# Exploring a minibinder's interface with an MmcQ/YjbR family protein

The target is an MmcQ/YjbR family DNA-binding protein from Eubacteriales. Its site spans strands and loops, where aromatic side chains lie among charged ones.

Target sequence: MKYEWLDEYLLSLPGAEKDYKPEWAWFRYMIRGKLFAAVCSPRGMKDAAYNGHDLVNLKCGPAEAELLRAQHPEILPGFYCDKRLWIACLLDGALPDRVLRDLCANSHRLVLEKLPKYVQREILGE

Starting minibinder, 66 residues: SNDPEMIAILEKGLATVKYYAKEGDPDEQIDVNAEIAYIAKKFGRESKDPRVHELAEQIMDIIEAS

Predicted complex (target, then binder):
Amino acid sequence: MKYEWLDEYLLSLPGAEKDYKPEWAWFRYMIRGKLFAAVCSPRGMKDAAYNGHDLVNLKCGPAEAELLRAQHPEILPGFYCDKRLWIACLLDGALPDRVLRDLCANSHRLVLEKLPKYVQREILGE
Amino acid sequence: SNDPEMIAILEKGLATVKYYAKEGDPDEQIDVNAEIAYIAKKFGRESKDPRVHELAEQIMDIIEAS
């Protein structure tokens, strides 16, 4: 995987917790049990663009997701999730570190914002 | 190892992925799809029965289109 900073960065985000699903071979990054990032390695997909790559699924605004996919061949519709609301970033491509970092932070923000306000305050230390 | 039991499980899985593609909570969908995809791929490798393979294929088509 090209982005050696990814695990540490995802875990640095407020309230982030990690688990591993051995049946799927996925690493999941969650806020209070709500997924904001999933690292996986698809095999046997009909769309071969996913196969043989490590990728990270991230939540994204639907208009931004559409623009990102148009601009970056290494950004695909989300893997196994709502294609309008999630993107899949290939982790062996040319996506700049700053772009991937910002997408991770934005996914975290979108998931955090859906939590009850008092929970958001607890996570942010407010 | 038991094709009729595999078929029953895959039929339930097919109904479940259809539900989440249309009506279910999209925040739950990724975990549900991942679990059912694992089962469908596992049964597809273990069975030579064309009915198991057809059900597994239908499941994966829906999951990949979701």
């Amino acid at each position: 995987m090209k982005y050696e900073w990814l695990d540490e960065y995802l875990l640095s985000l407020p309230g982030a917790e990690k688990d591993y699903k051995p049946e799927w071979a996925w690493f999941r990054y969650m806020i209070r049990g709500k997924l904001f990032a999933a690292v996986c390695s698809p095999r046997g997909m009909k769309d071969a663009a996913y196969n043989g790559h490590d990728l990270v699924n991230l939540k994204c605004g639907p208009a931004e997701a559409e623009l990102l996919r148009a601009q970056h061949p290494e950004i695909l519709p989300g893997f196994y999730c709502d294609k309008r609301l999630w993107i899949a970033c290939l982790l062996d491509g040319a996506l700049p570190d700053r772009v991937l970092r910002d997408l991770c932070a934005n996914s975290h923000r979108l998931v955090l914002e859906k939590l009850p306000k008092y929970v958001q305050r607890e996570i942010l230390g407010e | 190892s038991n094709d009729p039991e595999m078929i029953a499980i895959l039929e339930k899985g097919l109904a479940t992925v259809k539900y989440y593609a249309k009506e279910g909570d999209p925040d739950e969908q990724i975990d549900v799809n991942a679990e059912i995809a694992y089962i469908a791929k596992k049964f597809g490798r273990e069975s030579k029965d064309p009915r198991v393979h057809e059900l597994a294929e239908q499941i994966m088509d829906i999951i990949e289109a979701s």

The binder's helix 2 lies against target W24, W26, L35 and Y80, while helix 3 reaches target M45, K46 and Y80. Every structure and binding outcome here comes from computation, with nothing measured. Each mutant makes one replacement in the current lead, which is initially the starting design.

## I30V

Q: Does I30V make this a better binder?

A: No, it is predicted to be no different. On helix 2, valine keeps isoleucine's packing against target W26, L35, Y80 and C81 but no longer reaches N57. Binder E57 also loses its salt bridge to target K46. The starting design remains the lead.

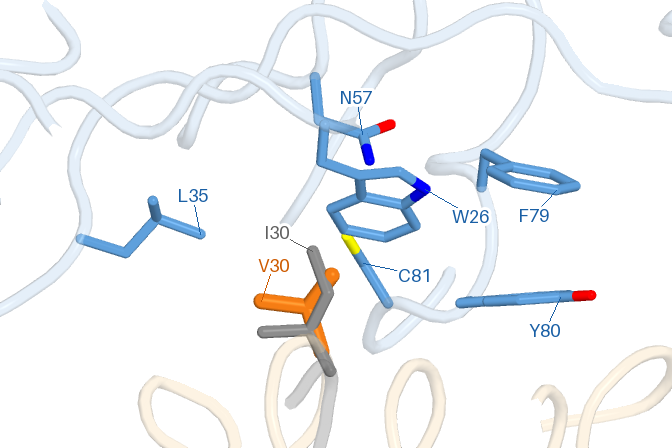
I30V among target W26, L35, N57, Y80 and C81, with the old side chain gray, the new one orange and target residues blue. The close-ups each come from a single predicted structure, whose polar contacts are dashed; the text goes by what most predictions agree on, which may be fewer bonds.

## Y38W

Q: Does Y38W favor binding or disfavor it?

A: Neither, the prediction suggests. This helix 2 position still rests against target E23, and tryptophan adds a hydrogen bond to that residue's backbone and packing against target W24. The bridge from binder E57 to target K46 disappears, and tyrosine stays.

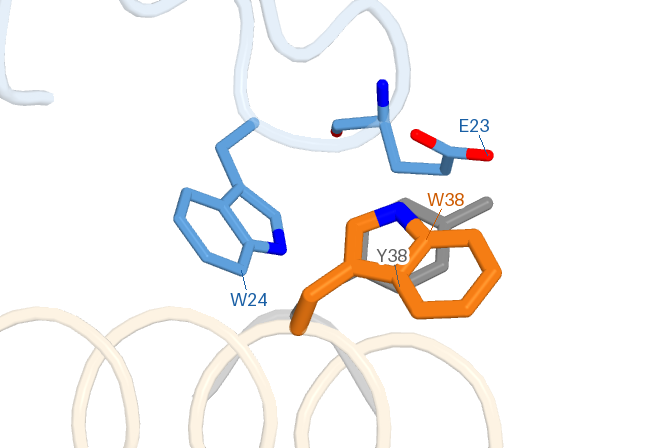
Y38W beside target E23 and W24.

## A65S

Q: What's the binding verdict on A65S?

A: Favorable: stronger predicted binding. At the end of helix 3, alanine and serine both only graze target K83, and binder E57 again loses its bridge to target K46. The contacts do not explain the gain. A65S is carried forward.

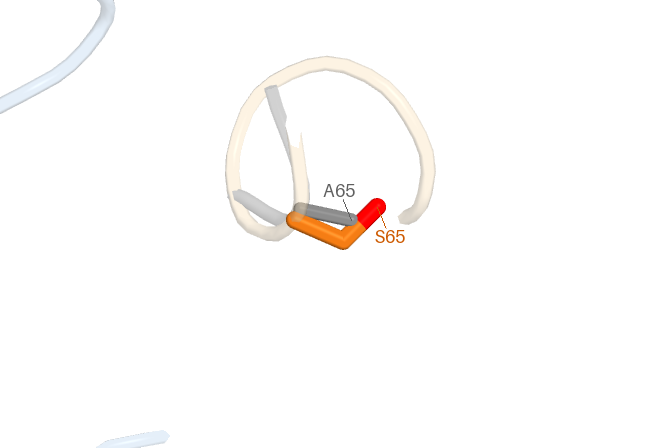
A65S, with no target residue near enough to draw.

## D31L

Q: Does D31L give better affinity than the current lead has?

A: Yes, better predicted affinity. Leucine gives up aspartate's salt bridge to target R28, keeps target W24 and adds packing against M30 and L35. This part of helix 2 probably faces a patch that suits a nonpolar side chain. Binder D25 gains a salt bridge to target K114, binder D27 packs against target K59, and binder E35 hydrogen-bonds to target W24, although binder I30 leaves target Y80. D31L is carried forward.

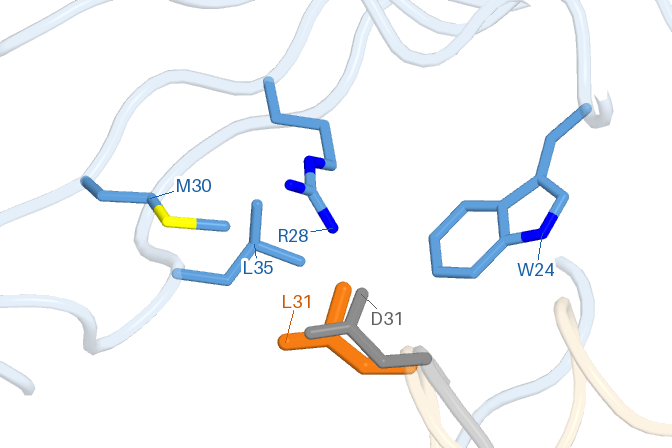
D31L among target W24, R28, M30 and L35.

## I30L

Q: Does I30L make this a better binder?

A: No, it is predicted to be far worse. Leucine keeps target W26, L35 and C81 and trades N57 for Y80. Binder D25, D27 and L31 lose their recently gained contacts with target K114, K59 and M30, respectively. Moving the side chain's branch away from the backbone may unsettle the helix's fit.

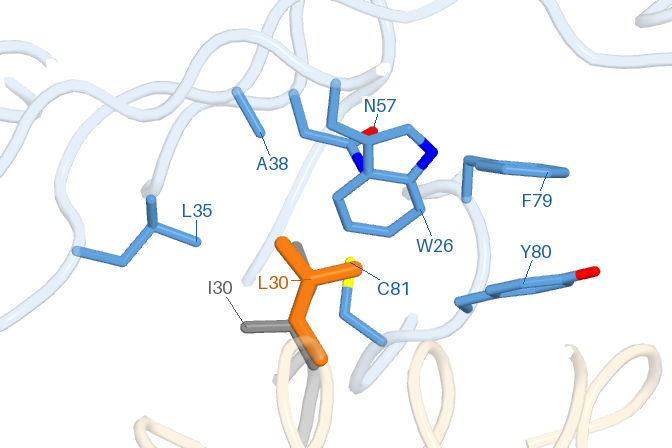
I30L among target W26, L35, N57, Y80 and C81.

## N33E

Q: Does N33E favor binding or disfavor it?

A: It strongly disfavors predicted binding. Asparagine on helix 2 lies against target Y80 and hydrogen-bonds to its backbone. Glutamate adds a charge and cannot donate a hydrogen bond, which may be the problem, but the mutant cannot be placed reliably on the target.

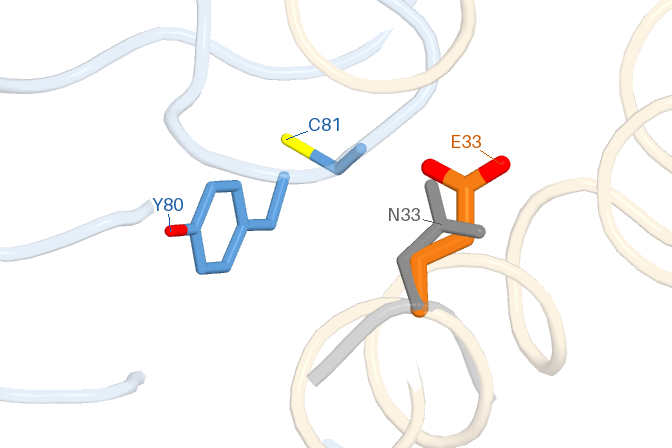
N33E beside target Y80 and C81.

## E64K

Q: What's the binding verdict on E64K?

A: Unfavorable: much weaker predicted binding. Lysine on helix 3 keeps the packing against target M45 but loses the hydrogen bond to target K46's backbone. Binder D61 also loses its salt bridge to that lysine, suggesting that positive charge is unwelcome here.

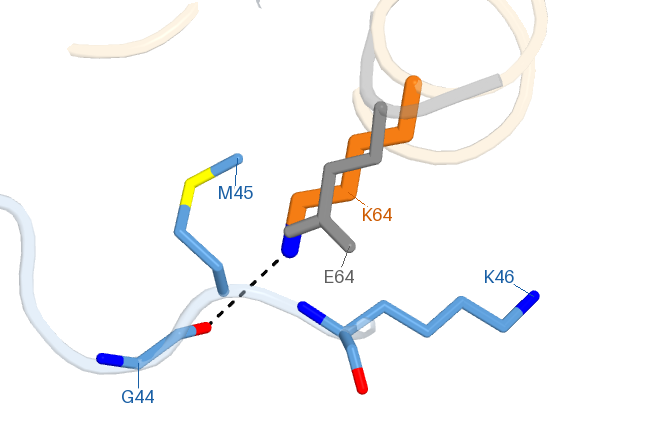
E64K beside target G44, M45 and K46.

## L31Y

Q: Does L31Y give better affinity than the current lead has?

A: No, poorer affinity is expected. Tyrosine retains target W24 and L35 and hydrogen-bonds to the latter's backbone, but loses target M30. Binder D25's bridge to target K114 and D27's packing against target K59 also go. The ring may be too bulky for the space leucine fills.

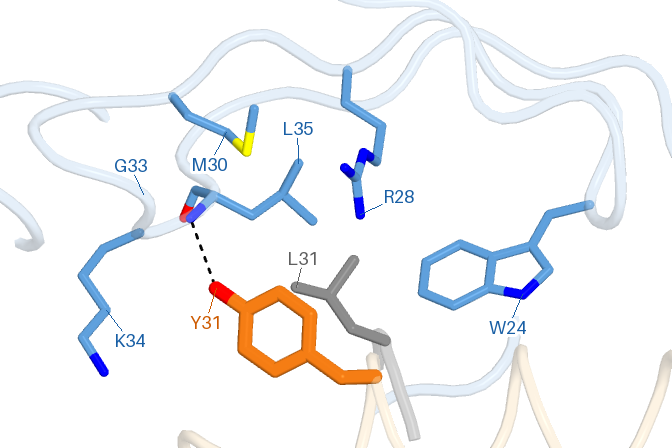
L31Y among target W24, R28, M30 and L35.

## S66E

Q: Does S66E make this a better binder?

A: No, it is modelled as about the same. The terminal serine only brushes target C81, D82 and K83. Glutamate packs against target K83 but approaches the like charge of target D47, so the effects may cancel. Serine stays.

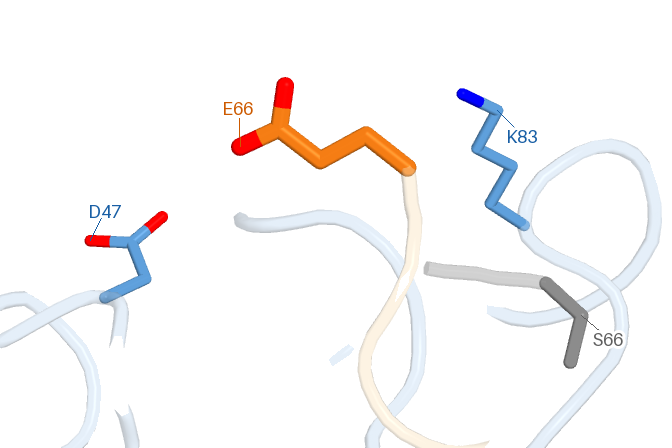
S66E near target D47 and K83, with the old binder laid onto the new pose.

## Y38R

Q: Does Y38R favor binding or disfavor it?

A: It disfavors predicted binding. Both side chains lie against target E23 and W24, so the contacts offer no clear reason. Since tryptophan is tolerated here, an aromatic ring may suit this surface better.

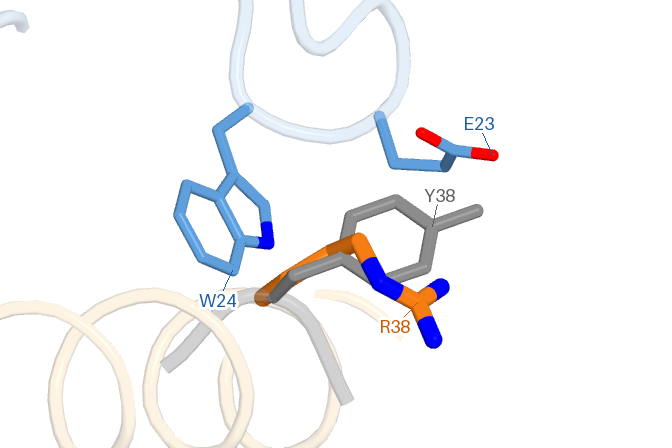
Y38R beside target E23 and W24.

## E28Y

Q: What's the binding verdict on E28Y?

A: Unfavorable: weaker computed binding. Glutamate on helix 2 hardly reaches target K34, whereas tyrosine hydrogen-bonds to it. However, binder D25's bridge to target K114 and D27's packing against target K59 are lost. Those losses, or the removal of an acid near a lysine, may outweigh the new bond.

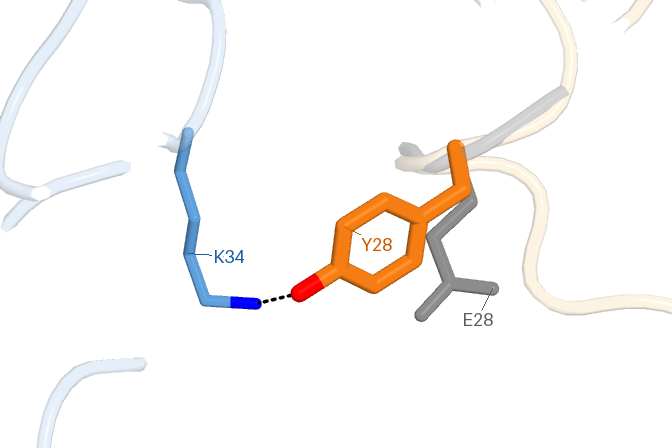
E28Y beside target K34.

## I30V alongside L31 and S65

Q: Does I30V give better affinity than the current lead has?

A: Yes, this time predicted affinity improves. Valine keeps target W26, L35 and C81 and lets go of N57, which does not explain the gain. The same replacement is neutral in the starting design, so its value seems to depend on context, perhaps the neighboring binder L31. I30V is carried forward.

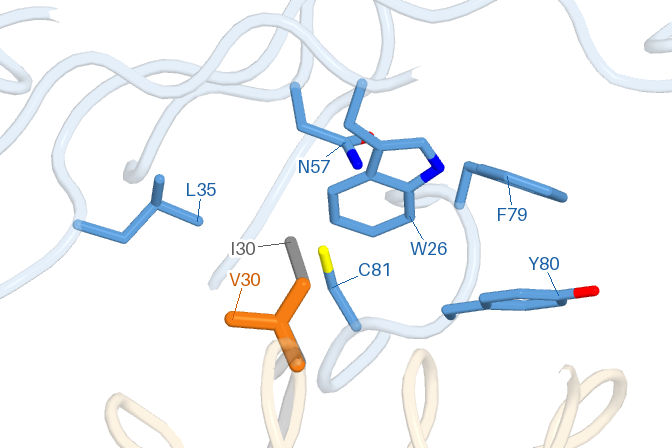
I30V among target W26, L35, N57 and C81.

## P26W

Q: Does P26W make this a better binder?

A: No, a far worse one is predicted. The loop proline rests on target D82 and L85, while tryptophan finds no lasting contact. Binder D25 picks up contacts with both, but binder Q29 loses its hydrogen bond to target D82's backbone. Proline's compact, rigid ring probably helps position the loop.

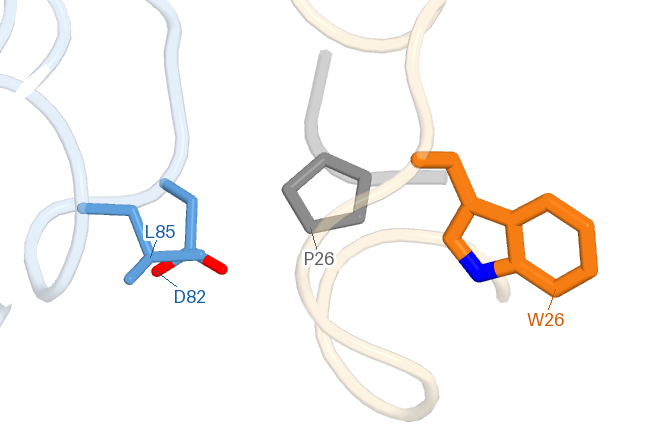
P26W beside target D82 and L85.

## A34R

Q: Does A34R favor binding or disfavor it?

A: It strongly disfavors modelled binding. Alanine on helix 2 nestles against target W24 and W26, and the mutant yields no trustworthy bound arrangement. There is probably too little room for a long, charged side chain.

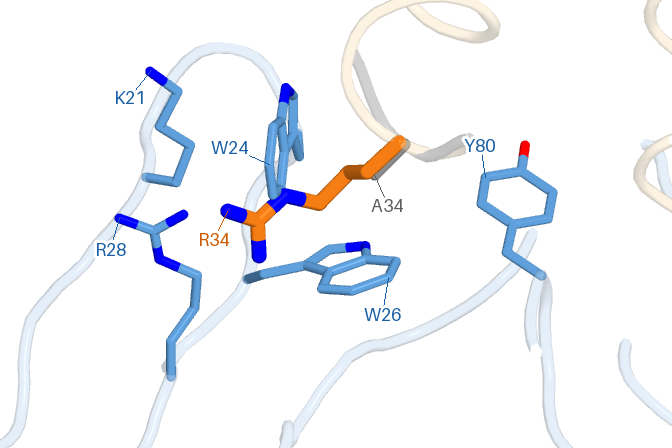
A34R near target W24, W26, R28 and Y80, with the mutant laid onto the earlier design's pose.

## L31E

Q: What's the binding verdict on L31E?

A: Unfavorable: much weaker binding is expected. Glutamate restores the salt bridge to target R28 but sacrifices packing against M30 and L35. Binder D25's bridge to target K114 and D27's packing against target K59 vanish too. As with aspartate, charge pairing seems a poor substitute for leucine's nonpolar fit.

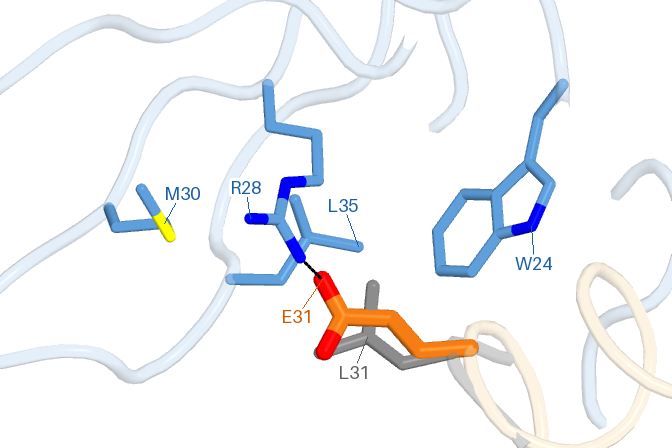
L31E among target W24, R28, M30 and L35.

## E35F

Q: Does E35F give better affinity than the current lead has?

A: No, poorer predicted affinity. Phenylalanine on helix 2 still touches target W24 but cannot make glutamate's hydrogen bond to it. Binder L31 also loses contact with that tryptophan, suggesting that the new ring disturbs nearby packing.

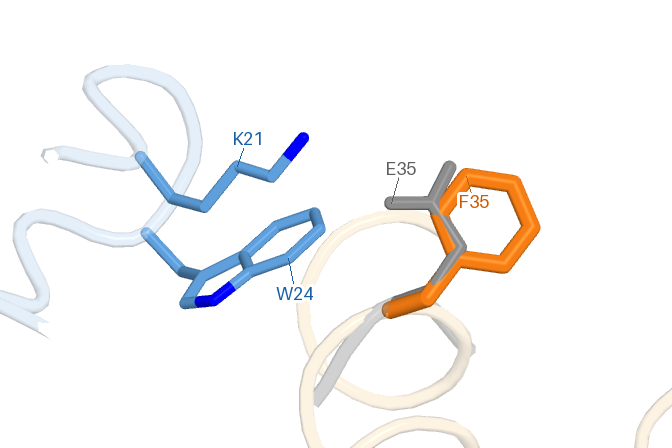
E35F beside target K21 and W24.

## E28D

Q: Does E28D make this a better binder?

A: No, the prediction is essentially unchanged. Aspartate turns a glancing contact with target K34 into a salt bridge, while binder S66 loses its backbone hydrogen bond to target K83. Keeping the negative charge may be enough here. Glutamate stays.

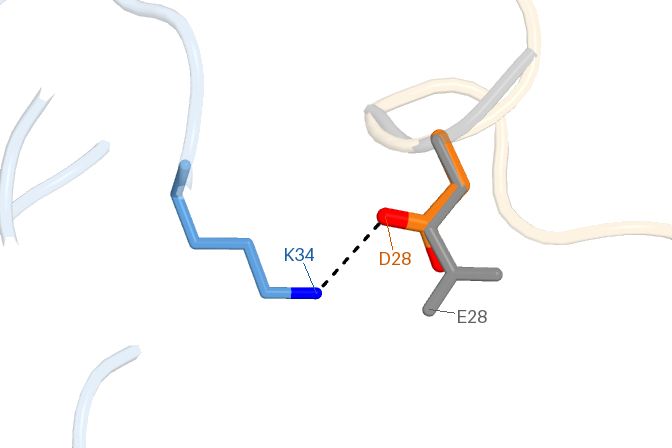
E28D beside target K34.

## A37F

Q: Does A37F favor binding or disfavor it?

A: It strongly disfavors computed binding. Phenylalanine keeps alanine's contact with target Y80 and adds M45. Yet binder K41 and E35 lose their hydrogen bonds to target Y80 and W24, respectively, and binder L31 leaves target W24. The extra bulk may shift helix 2 out of place.

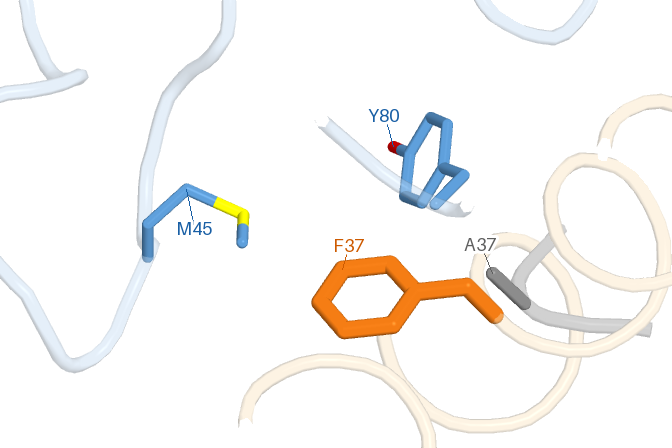
A37F beside target M45 and Y80.

## S65N

Q: What's the binding verdict on S65N?

A: Indifferent: no real change is predicted. Serine only skims target K83, and asparagine makes no consistent contact. Binder S66 loses its backbone hydrogen bond to target K83 at little apparent cost. Serine stays.

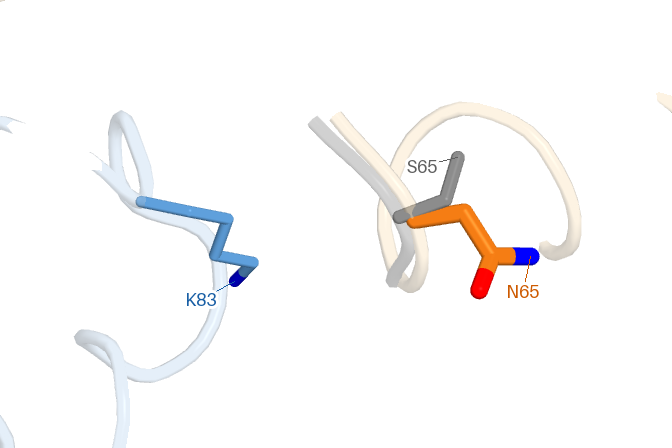
S65N near target K83.

## The final design

The best design combines A65S, D31L and I30V. It is predicted to bind far better than the start, and its interface is modelled with confidence.

Final sequence: SNDPEMIAILEKGLATVKYYAKEGDPDEQVLVNAEIAYIAKKFGRESKDPRVHELAEQIMDIIESS

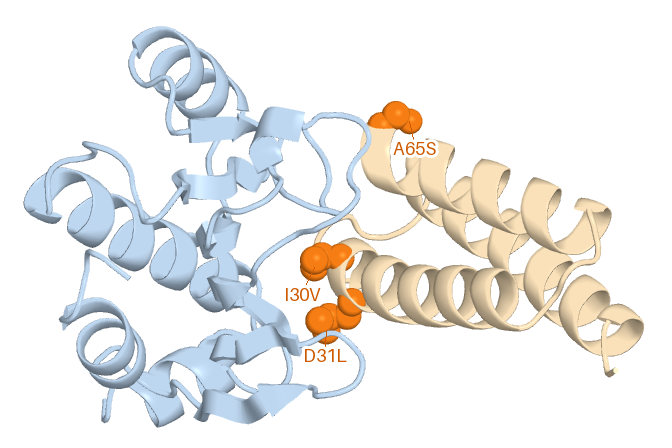
The final complex, with the target pale blue, the binder pale orange and the side chains changed by I30V, D31L and A65S as orange spheres.

## What this target wants from a binder

The predictions favor a closely fitted helix 2. Binder position 30 suits a side chain branched near the backbone against target W26, L35 and C81, with valine preferred once L31 and S65 are present. Position 31 suits leucine against target W24, M30 and L35. Small alanines are favored at 34, facing the target's tryptophans, and at 37, facing target Y80.

Around this core, the predictions favor hydrogen bonds from binder N33 to target Y80's backbone and from binder E35 to target W24, with an aromatic residue at 38 and an acid at 28. Binder P26 supplies loop packing, and acids face the target's lysines: binder D25 and D27 near target K114 and K59, and binder D61 and E64 near target K46. The binder's last two positions are more tolerant, although serine is preferred to alanine at 65.

The changes to avoid in the binder are leucine at 30, an acid or tyrosine at 31, glutamate at 33, bulk at 26, 34 or 37, and lysine at 64. A new contact often fails to improve predicted binding, especially when it costs others elsewhere along the interface.